Mutating a nanobody against a very-long-chain (3R)-3-hydroxyacyl-CoA dehydratase

The target is this dehydratase from Dictyostelia, or possibly one domain of it: MVSIKNLYLVLYNVIQTIGWSIILFKLSIHLFETQSPVGVWEKVGALVSIFQYAAVLEIVHSVFGLVKTSAATTFIQVFSRVACVFLAQNVPTTQNHFFLSLMLMSWSITEVIRYSFYALSILKIDSYILGWLRYTTFIILYPTGVTGETGTIWTSLEFVKNTKFMTLTMPNSLNFAFDFHNILIFSLGFYVIGLPYLYTYMLGQRKKFIASHKKGSTTNIKKTN

The starting binder is a nanobody: EVQLVESGGGLVQPGGSLRLSCAASGFPFKYFYMSWVRQAPGKGLEWIGRIYNEGYTKYNPSLKSLVTISRDNSKNTLYLQMNSLRAEDTATYYCARVLTPYLDIFDIWGQGTTVTVSS

Predicted complex (target, then binder):
Amino acid sequence: MVSIKNLYLVLYNVIQTIGWSIILFKLSIHLFETQSPVGVWEKVGALVSIFQYAAVLEIVHSVFGLVKTSAATTFIQVFSRVACVFLAQNVPTTQNHFFLSLMLMSWSITEVIRYSFYALSILKIDSYILGWLRYTTFIILYPTGVTGETGTIWTSLEFVKNTKFMTLTMPNSLNFAFDFHNILIFSLGFYVIGLPYLYTYMLGQRKKFIASHKKGSTTNIKKTN
Amino acid sequence: EVQLVESGGGLVQPGGSLRLSCAASGFPFKYFYMSWVRQAPGKGLEWIGRIYNEGYTKYNPSLKSLVTISRDNSKNTLYLQMNSLRAEDTATYYCARVLTPYLDIFDIWGQGTTVTVSS
């Protein structure tokens, strides 16, 4: 019998899979027909905004114990992507650049695989193909995704600096300065550390996945996590 | 103070041409998308087209053969060239700063300049 919790989680992951599939389709059609990143945000930006901001619910899922993930890890991962969407919404210099297209292509492929894998996992359906995609495609998609994300941050820097977007300068009544341009530069440093860490972690997970589906030992199927 | 000021409107004969200007001030113009919108007497707003910060343009398909949008970022000026004008092109023409191109939301508008196409 499917619990109300599990029904909700399946529907959430299916809706997210559908949303990111539509994004991937529209993005691919635009890039194929125009051979250009120009107009990409215009084509998919509303959908990307909706489905990426809806992923804030995953923080809520973790905090209330609906899923067995760290709330802190979930927050960091969702926040970094929400921040990139926020930049694309507000900083025109990012919207037509190749880096945005690379980021969105990497995200949409990753998210279609990830959310569909989670939906089947909750239903206790073991799909070797989706599991293999989940634990293999990161080899390319994590580097391309980080390149797109850091590139998008990079293309925003001139706009942020020259318009003082989200920047508080001194003197002011709070005797406090806040420079969003410099925060964006510091954020690039976190990618230098984070990518090797996540990449090696996922290599370990892939090794475990392959081992659990090894020919001649299927009776000891690995429990999902 | 953020401002957009249109100019160049007036009376023109059918088949004639007219170039409208929009002077921008109070914001770093070169980073923003800009748009032209018109309103014929007694009618709603009709989007003419948009120009990206790097100069790429997108037009209303029904008007694309009649209009050309351009910008000069060094002069903070947006232009609308209209050719082969007809009486139905009589309208007030507005320039607008694009806030959200995928929703066609504009946050700053000019006062408008009136174009009358009449014999």

The site is mostly helical. On the target's helices it includes the acidic Glu42 and Glu158, the nonpolar Ala46, Pro92 and Phe159, and the polar Thr93, Gln95, Asn162 and Thr163, while loops supply Val38 and Asn96. Numbering runs sequentially along each chain, with no antibody scheme, and CDR1 to CDR3 are the nanobody's binding loops.

All structures and outcomes here are computed, not measured. Each round mutates the running best, beginning with the starting design, which has no reliable placement on the target.

Does F32W, in CDR1, make this a better or a worse binder?

Result: A worse binder, by prediction. Tryptophan enlarges the aromatic side chain, but neither version docks convincingly, so contacts cannot explain the drop. Phe32 stays.

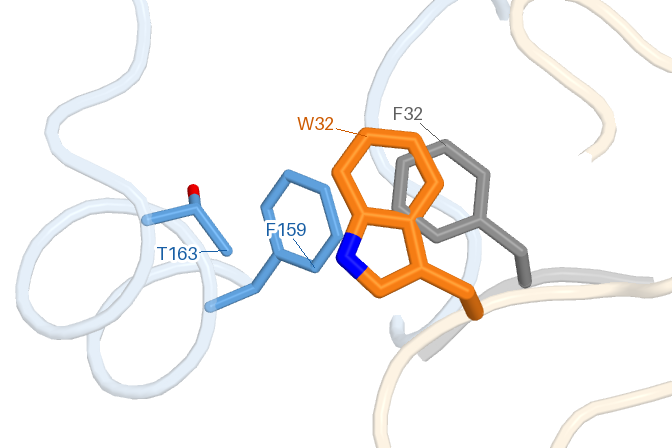
F32W near target Phe159 and Thr163, with the old side chain in gray, the new one in orange and target residues in blue. Only one of the repeated predictions is pictured each time, with dashes for its possible hydrogen bonds; some don't hold up in repeat predictions, and the text doesn't count them.

Is E54Y, in CDR2, expected to improve, impair or maintain binding?

Result: It is expected to impair binding. An acid gives way to a large neutral ring, and with the nanobody's position still uncertain, the cause is unclear. Glu54 stays.

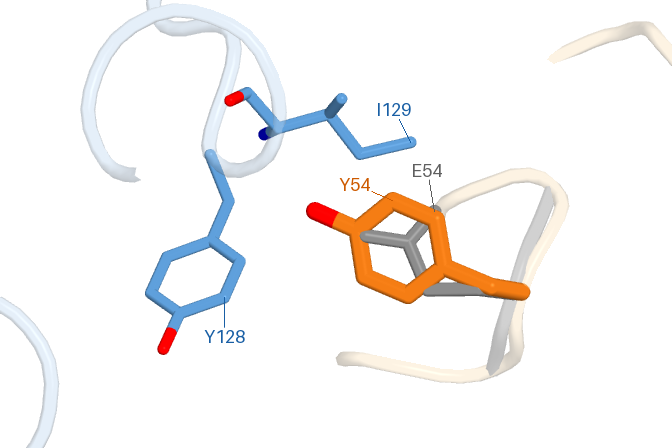
E54Y with target Tyr128 and Ile129, the old binder overlaid on the new pose.

Relative to the running best, is the variant with E54R and Y56G a tighter or a looser binder?

Result: Looser, as modelled. The pair reverses a charge and removes a ring in CDR2. There is no dependable structure to interpret, and neither mutation can be blamed alone. Both are dropped.

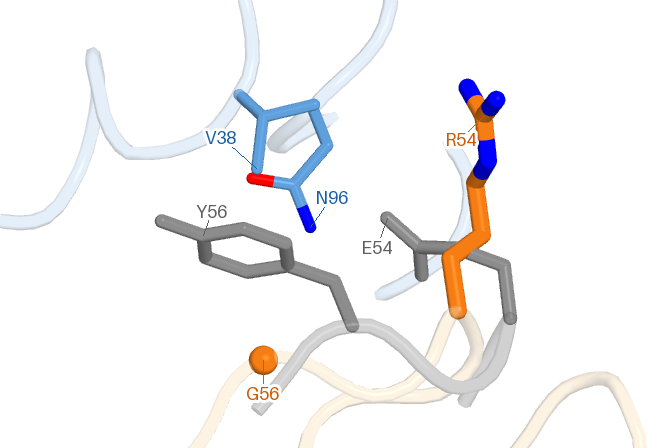
E54R and Y56G with target Val38 and Asn96.

Is R50V, in CDR2, a gain, a loss or a wash?

Result: A predicted loss. A long, positive side chain becomes short and nonpolar, and the nanobody still has no clear placement that could show why this hurts. Arg50 stays.

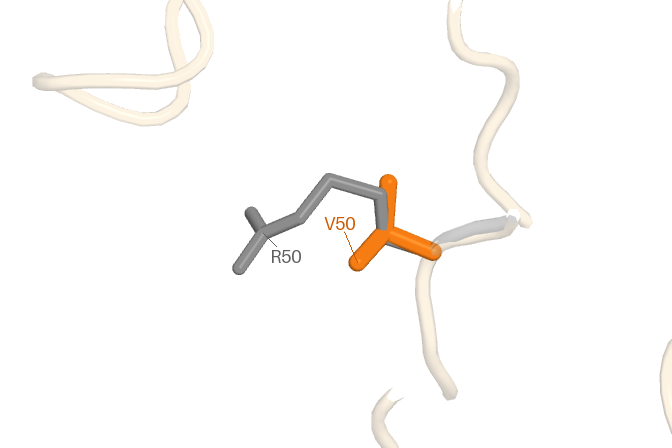
R50V, the old binder overlaid on the new pose, with no target residue near enough to draw.

Is N53Q, in CDR2, likely to make the binder stickier toward the target?

Result: Yes, it is predicted to be stickier. The nanobody now takes up a credible pose, with its Gln53 brushing target Pro92, Thr93 and Asn96. Glutamine carries the same amide as asparagine, one carbon farther out. That reach may help, though such light contact hardly explains the whole change. N53Q joins the running best.

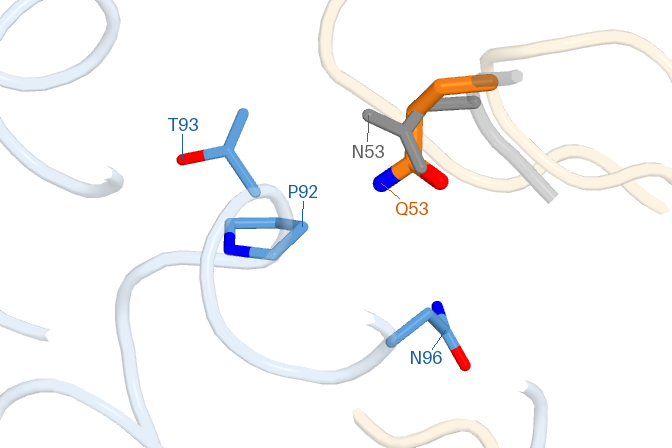
N53Q with target Pro92, Thr93 and Asn96.

Does Y31F, in CDR1, give a better or a worse binder?

Result: A better binder, by prediction. The nanobody's Tyr31 lies against target Thr93, Glu158, Phe159 and Asn162, and hydrogen-bonds to Asn162. Phenylalanine gives up that bond but keeps the same neighbours, while binder Lys30 gains a salt bridge to target Glu158.

The ring seems to matter more than the hydroxyl. A polar group must shed water to enter an interface, and a hydrogen bond does not always repay that cost. Y31F is carried forward.

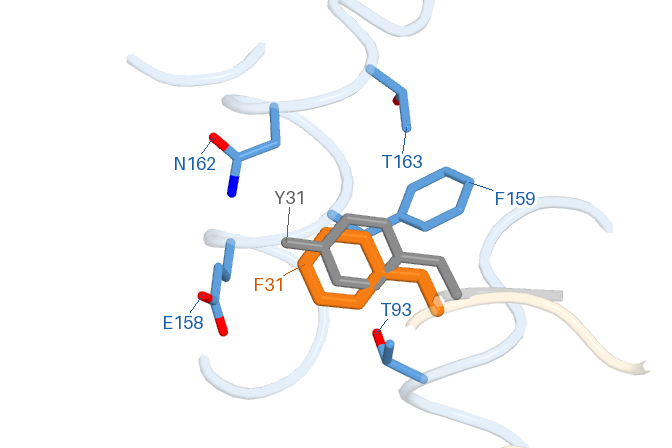
Y31F with target Thr93, Glu158, Phe159, Asn162 and Thr163.

Should Y52T, in CDR2, improve, impair or maintain binding?

Result: It is predicted to impair binding severely. Binder Tyr52 rests against target Val38, Glu42 and Asn96 and hydrogen-bonds to Glu42. With threonine, the nanobody can no longer be placed reliably. Threonine also has a hydroxyl, but is probably too short to cover this surface. Tyr52 stays.

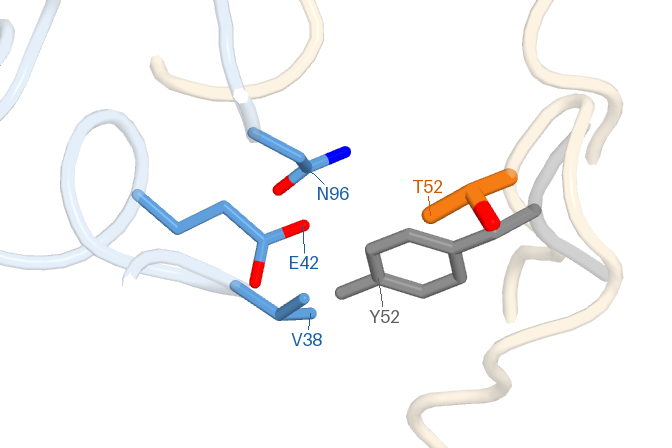
Y52T with target Val38, Glu42 and Asn96.

Compared with the running best, does the D104R variant bind more tightly or more loosely?

Result: Neither; predicted affinity is about the same. This CDR3 position makes no lasting contact with the target as aspartate or as arginine, which may be why even a charge reversal matters so little. The mutation is not kept.

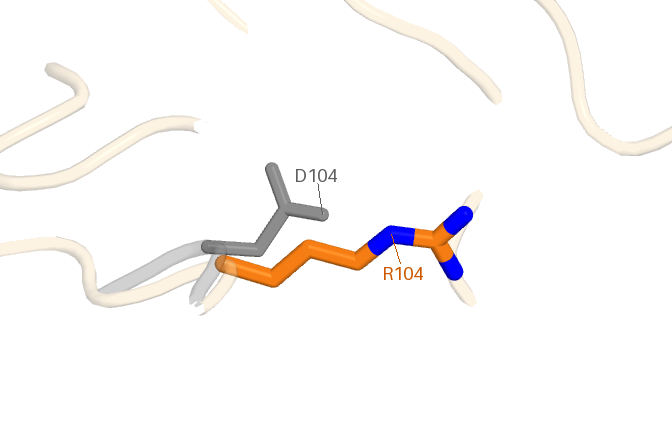
D104R, with no target residue near enough to draw.

What about Y102S, in CDR3: gain, loss or wash?

Result: A computed gain. Binder Tyr102 presses against target Glu42, whereas serine only grazes it, so less contact gives the better design here. Perhaps a bulky ring is a poor neighbour for this acid, which favors water or polar partners, but the contacts alone do not settle it. Y102S enters the running best.

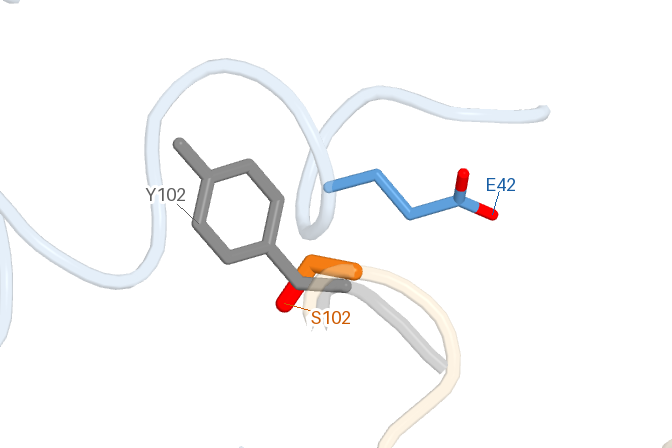
Y102S with target Glu42.

Is D104G likely to make the nanobody stickier?

Result: No, modelled binding is essentially unchanged. Glycine, like the aspartate it replaces, has no consistent contact with the target. Since neither reversing nor removing the charge matters much, this side chain appears to contribute little. Asp104 stays.

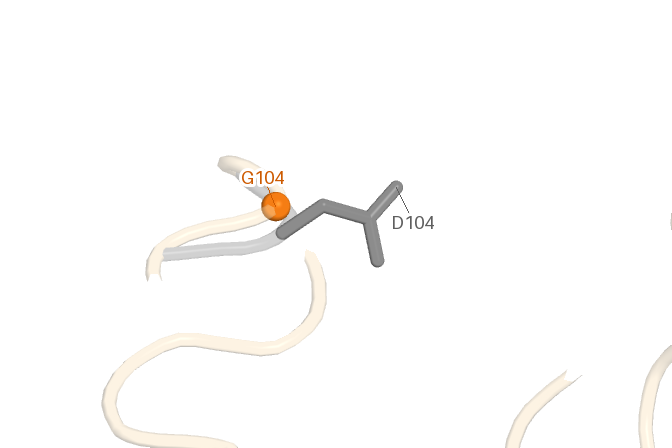
D104G, with no target residue close enough to show.

Do Y33N in CDR1 and Y52W in CDR2 together make a better or a worse binder?

Result: A worse binder, as computed. Binder Tyr33 sits against target Pro92 and hydrogen-bonds to Gln95 and Asn96; asparagine keeps only the Pro92 contact. Binder Trp52 still touches target Glu42, but hydrogen-bonds to Gln95 instead and leaves Val38 and Asn96.

The pose shifts too. Binder Gln53 settles against target Pro92 and Thr93, and binder Glu54 gains a hydrogen bond to target Asn96. However, the salt bridges from binder Lys30 to target Glu158 and from binder Arg50 to target Glu42 break, and binder Phe31 leaves target Thr93. These losses plausibly outweigh the gains, though the mutations' effects cannot be separated. Both are dropped.

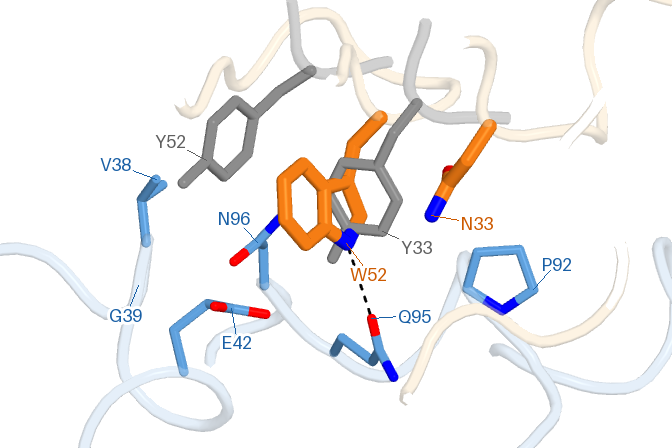
Y33N and Y52W with target Val38, Gly39, Glu42, Pro92, Gln95 and Asn96.

Would F31L improve, impair or maintain binding?

Result: It is expected to impair binding. Leucine still meets target Thr93, Glu158 and Phe159, but loses the ring's contact with Asn162, which binder Pro28 now touches. Binder Gln53 gains a hydrogen bond to the backbone of target Pro92, while binder Tyr52 loses its packing against target Glu42. A flat ring seems to fit this patch better than a branched nonpolar chain. Phe31 stays.

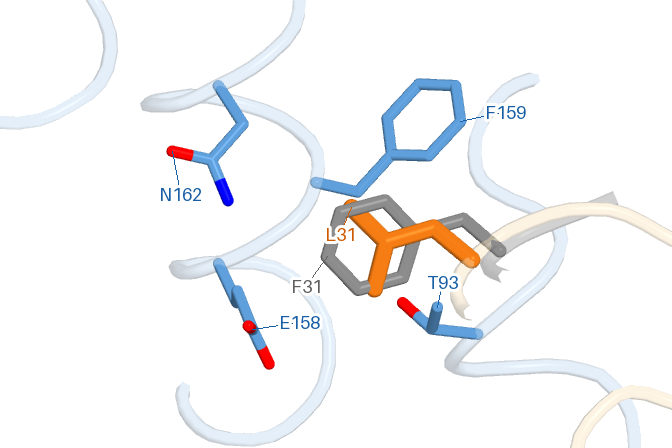
F31L with target Thr93, Glu158, Phe159 and Asn162.

Is the Y52M variant a tighter or a looser binder than the running best?

Result: Far looser, by prediction. Without the tyrosine against target Val38, Glu42 and Asn96, the nanobody's placement becomes uncertain. Methionine is longer than threonine yet also fares badly, suggesting that length cannot replace a rigid ring bearing a hydrogen-bond donor. Tyr52 stays.

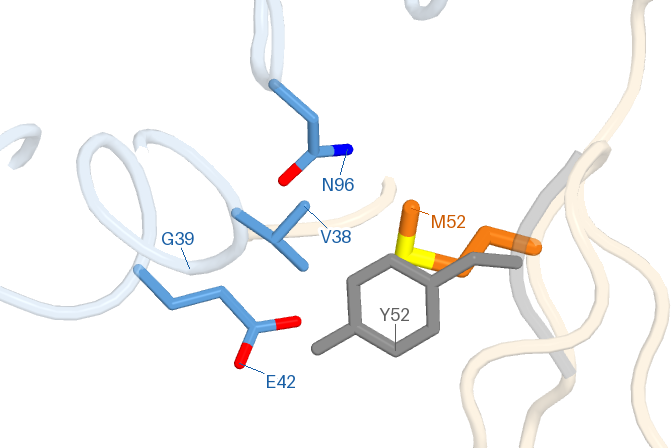
Y52M with target Val38, Gly39, Glu42 and Asn96.

Is P28L, in CDR1, a gain, a loss or a wash?

Result: A large predicted loss. Binder Pro28 rests on target Thr163, and the leucine variant has no trustworthy pose. That modest contact seems too little to explain the drop. Proline restricts the backbone, so it may also hold CDR1 in shape. Pro28 stays.

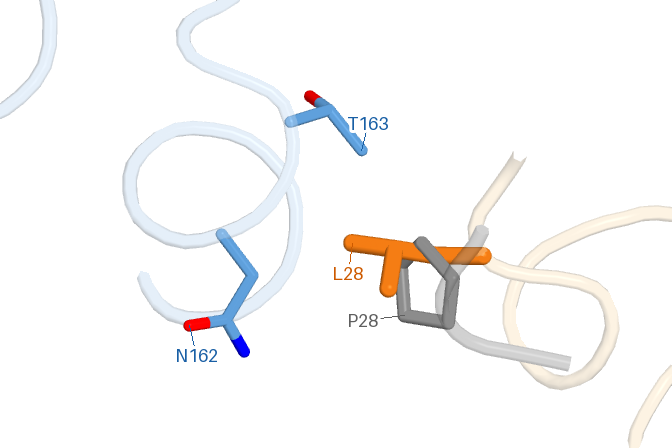
P28L with target Asn162 and Thr163.

Are Y33H and S102R together likely to make the binder stickier?

Result: Yes, the pair is predicted to be stickier. Binder His33 keeps the tyrosine's contact with target Pro92 and its hydrogen bond to Gln95, but not the bond to Asn96. Binder Glu54 now touches and hydrogen-bonds to that asparagine, and binder Gln53 sits more closely against target Thr93.

In CDR3, Arg102 lies against target Glu42, which serine only skimmed. A positive side chain plausibly suits this acid, although no salt bridge is seen between them. Neither mutation can take the credit alone, and both are kept.

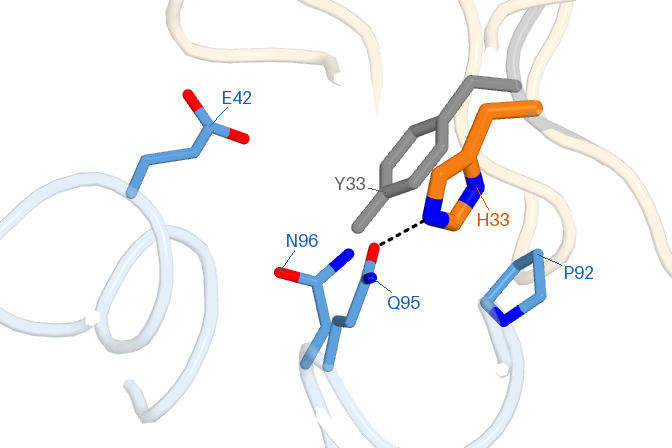
Y33H with target Glu42, Pro92, Gln95 and Asn96.

The best design overall carries Y31F, Y33H, N53Q and Y102R relative to the start. It is predicted to bind far better, with a confidently modelled interface.

Its sequence is: EVQLVESGGGLVQPGGSLRLSCAASGFPFKFFHMSWVRQAPGKGLEWIGRIYQEGYTKYNPSLKSLVTISRDNSKNTLYLQMNSLRAEDTATYYCARVLTPRLDIFDIWGQGTTVTVSS

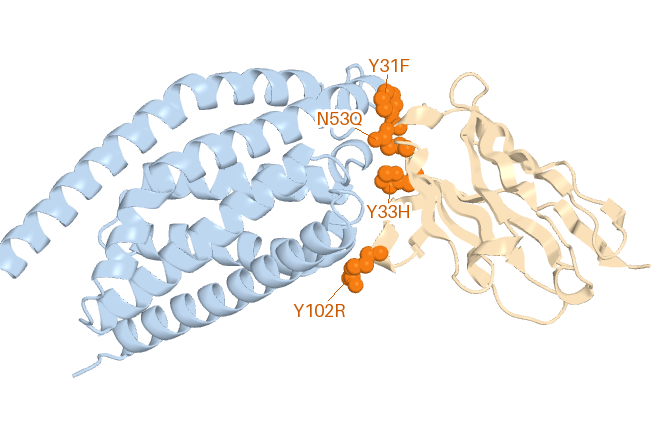
The whole final complex, with the target in pale blue, the binder in pale orange and side chains that differ from the start as orange spheres.

So what does this target want from a binder? In CDR1, the predictions favor Pro28 against target Thr163 and a positive Lys30 paired with target Glu158. Aromatic rings flank target Phe159, with binder Phe31 also reaching target Glu158 and Asn162, and binder Phe32 reaching target Thr163. At binder position 33, histidine or tyrosine can cover target Pro92 while bonding to Gln95.

Around target Glu42, the favored design offers positive charge and a hydrogen-bond donor. Binder Arg50 and Lys58 form salt bridges, Tyr52 supplies the hydrogen bond, and Pro101 and Arg102 lie alongside. Nearby, binder Tyr52 and Tyr56 cover target Val38, binder Gln53 reaches target Pro92 and Thr93, and binder Glu54 bonds to target Asn96.

The predictions argue most strongly against losing the binder's Tyr52 ring or trading its Pro28 for leucine. They also disfavor tyrosine or leucine at 31, tryptophan at 32, valine at 50, and tyrosine at 54 or 102, and they suggest little to gain at 104.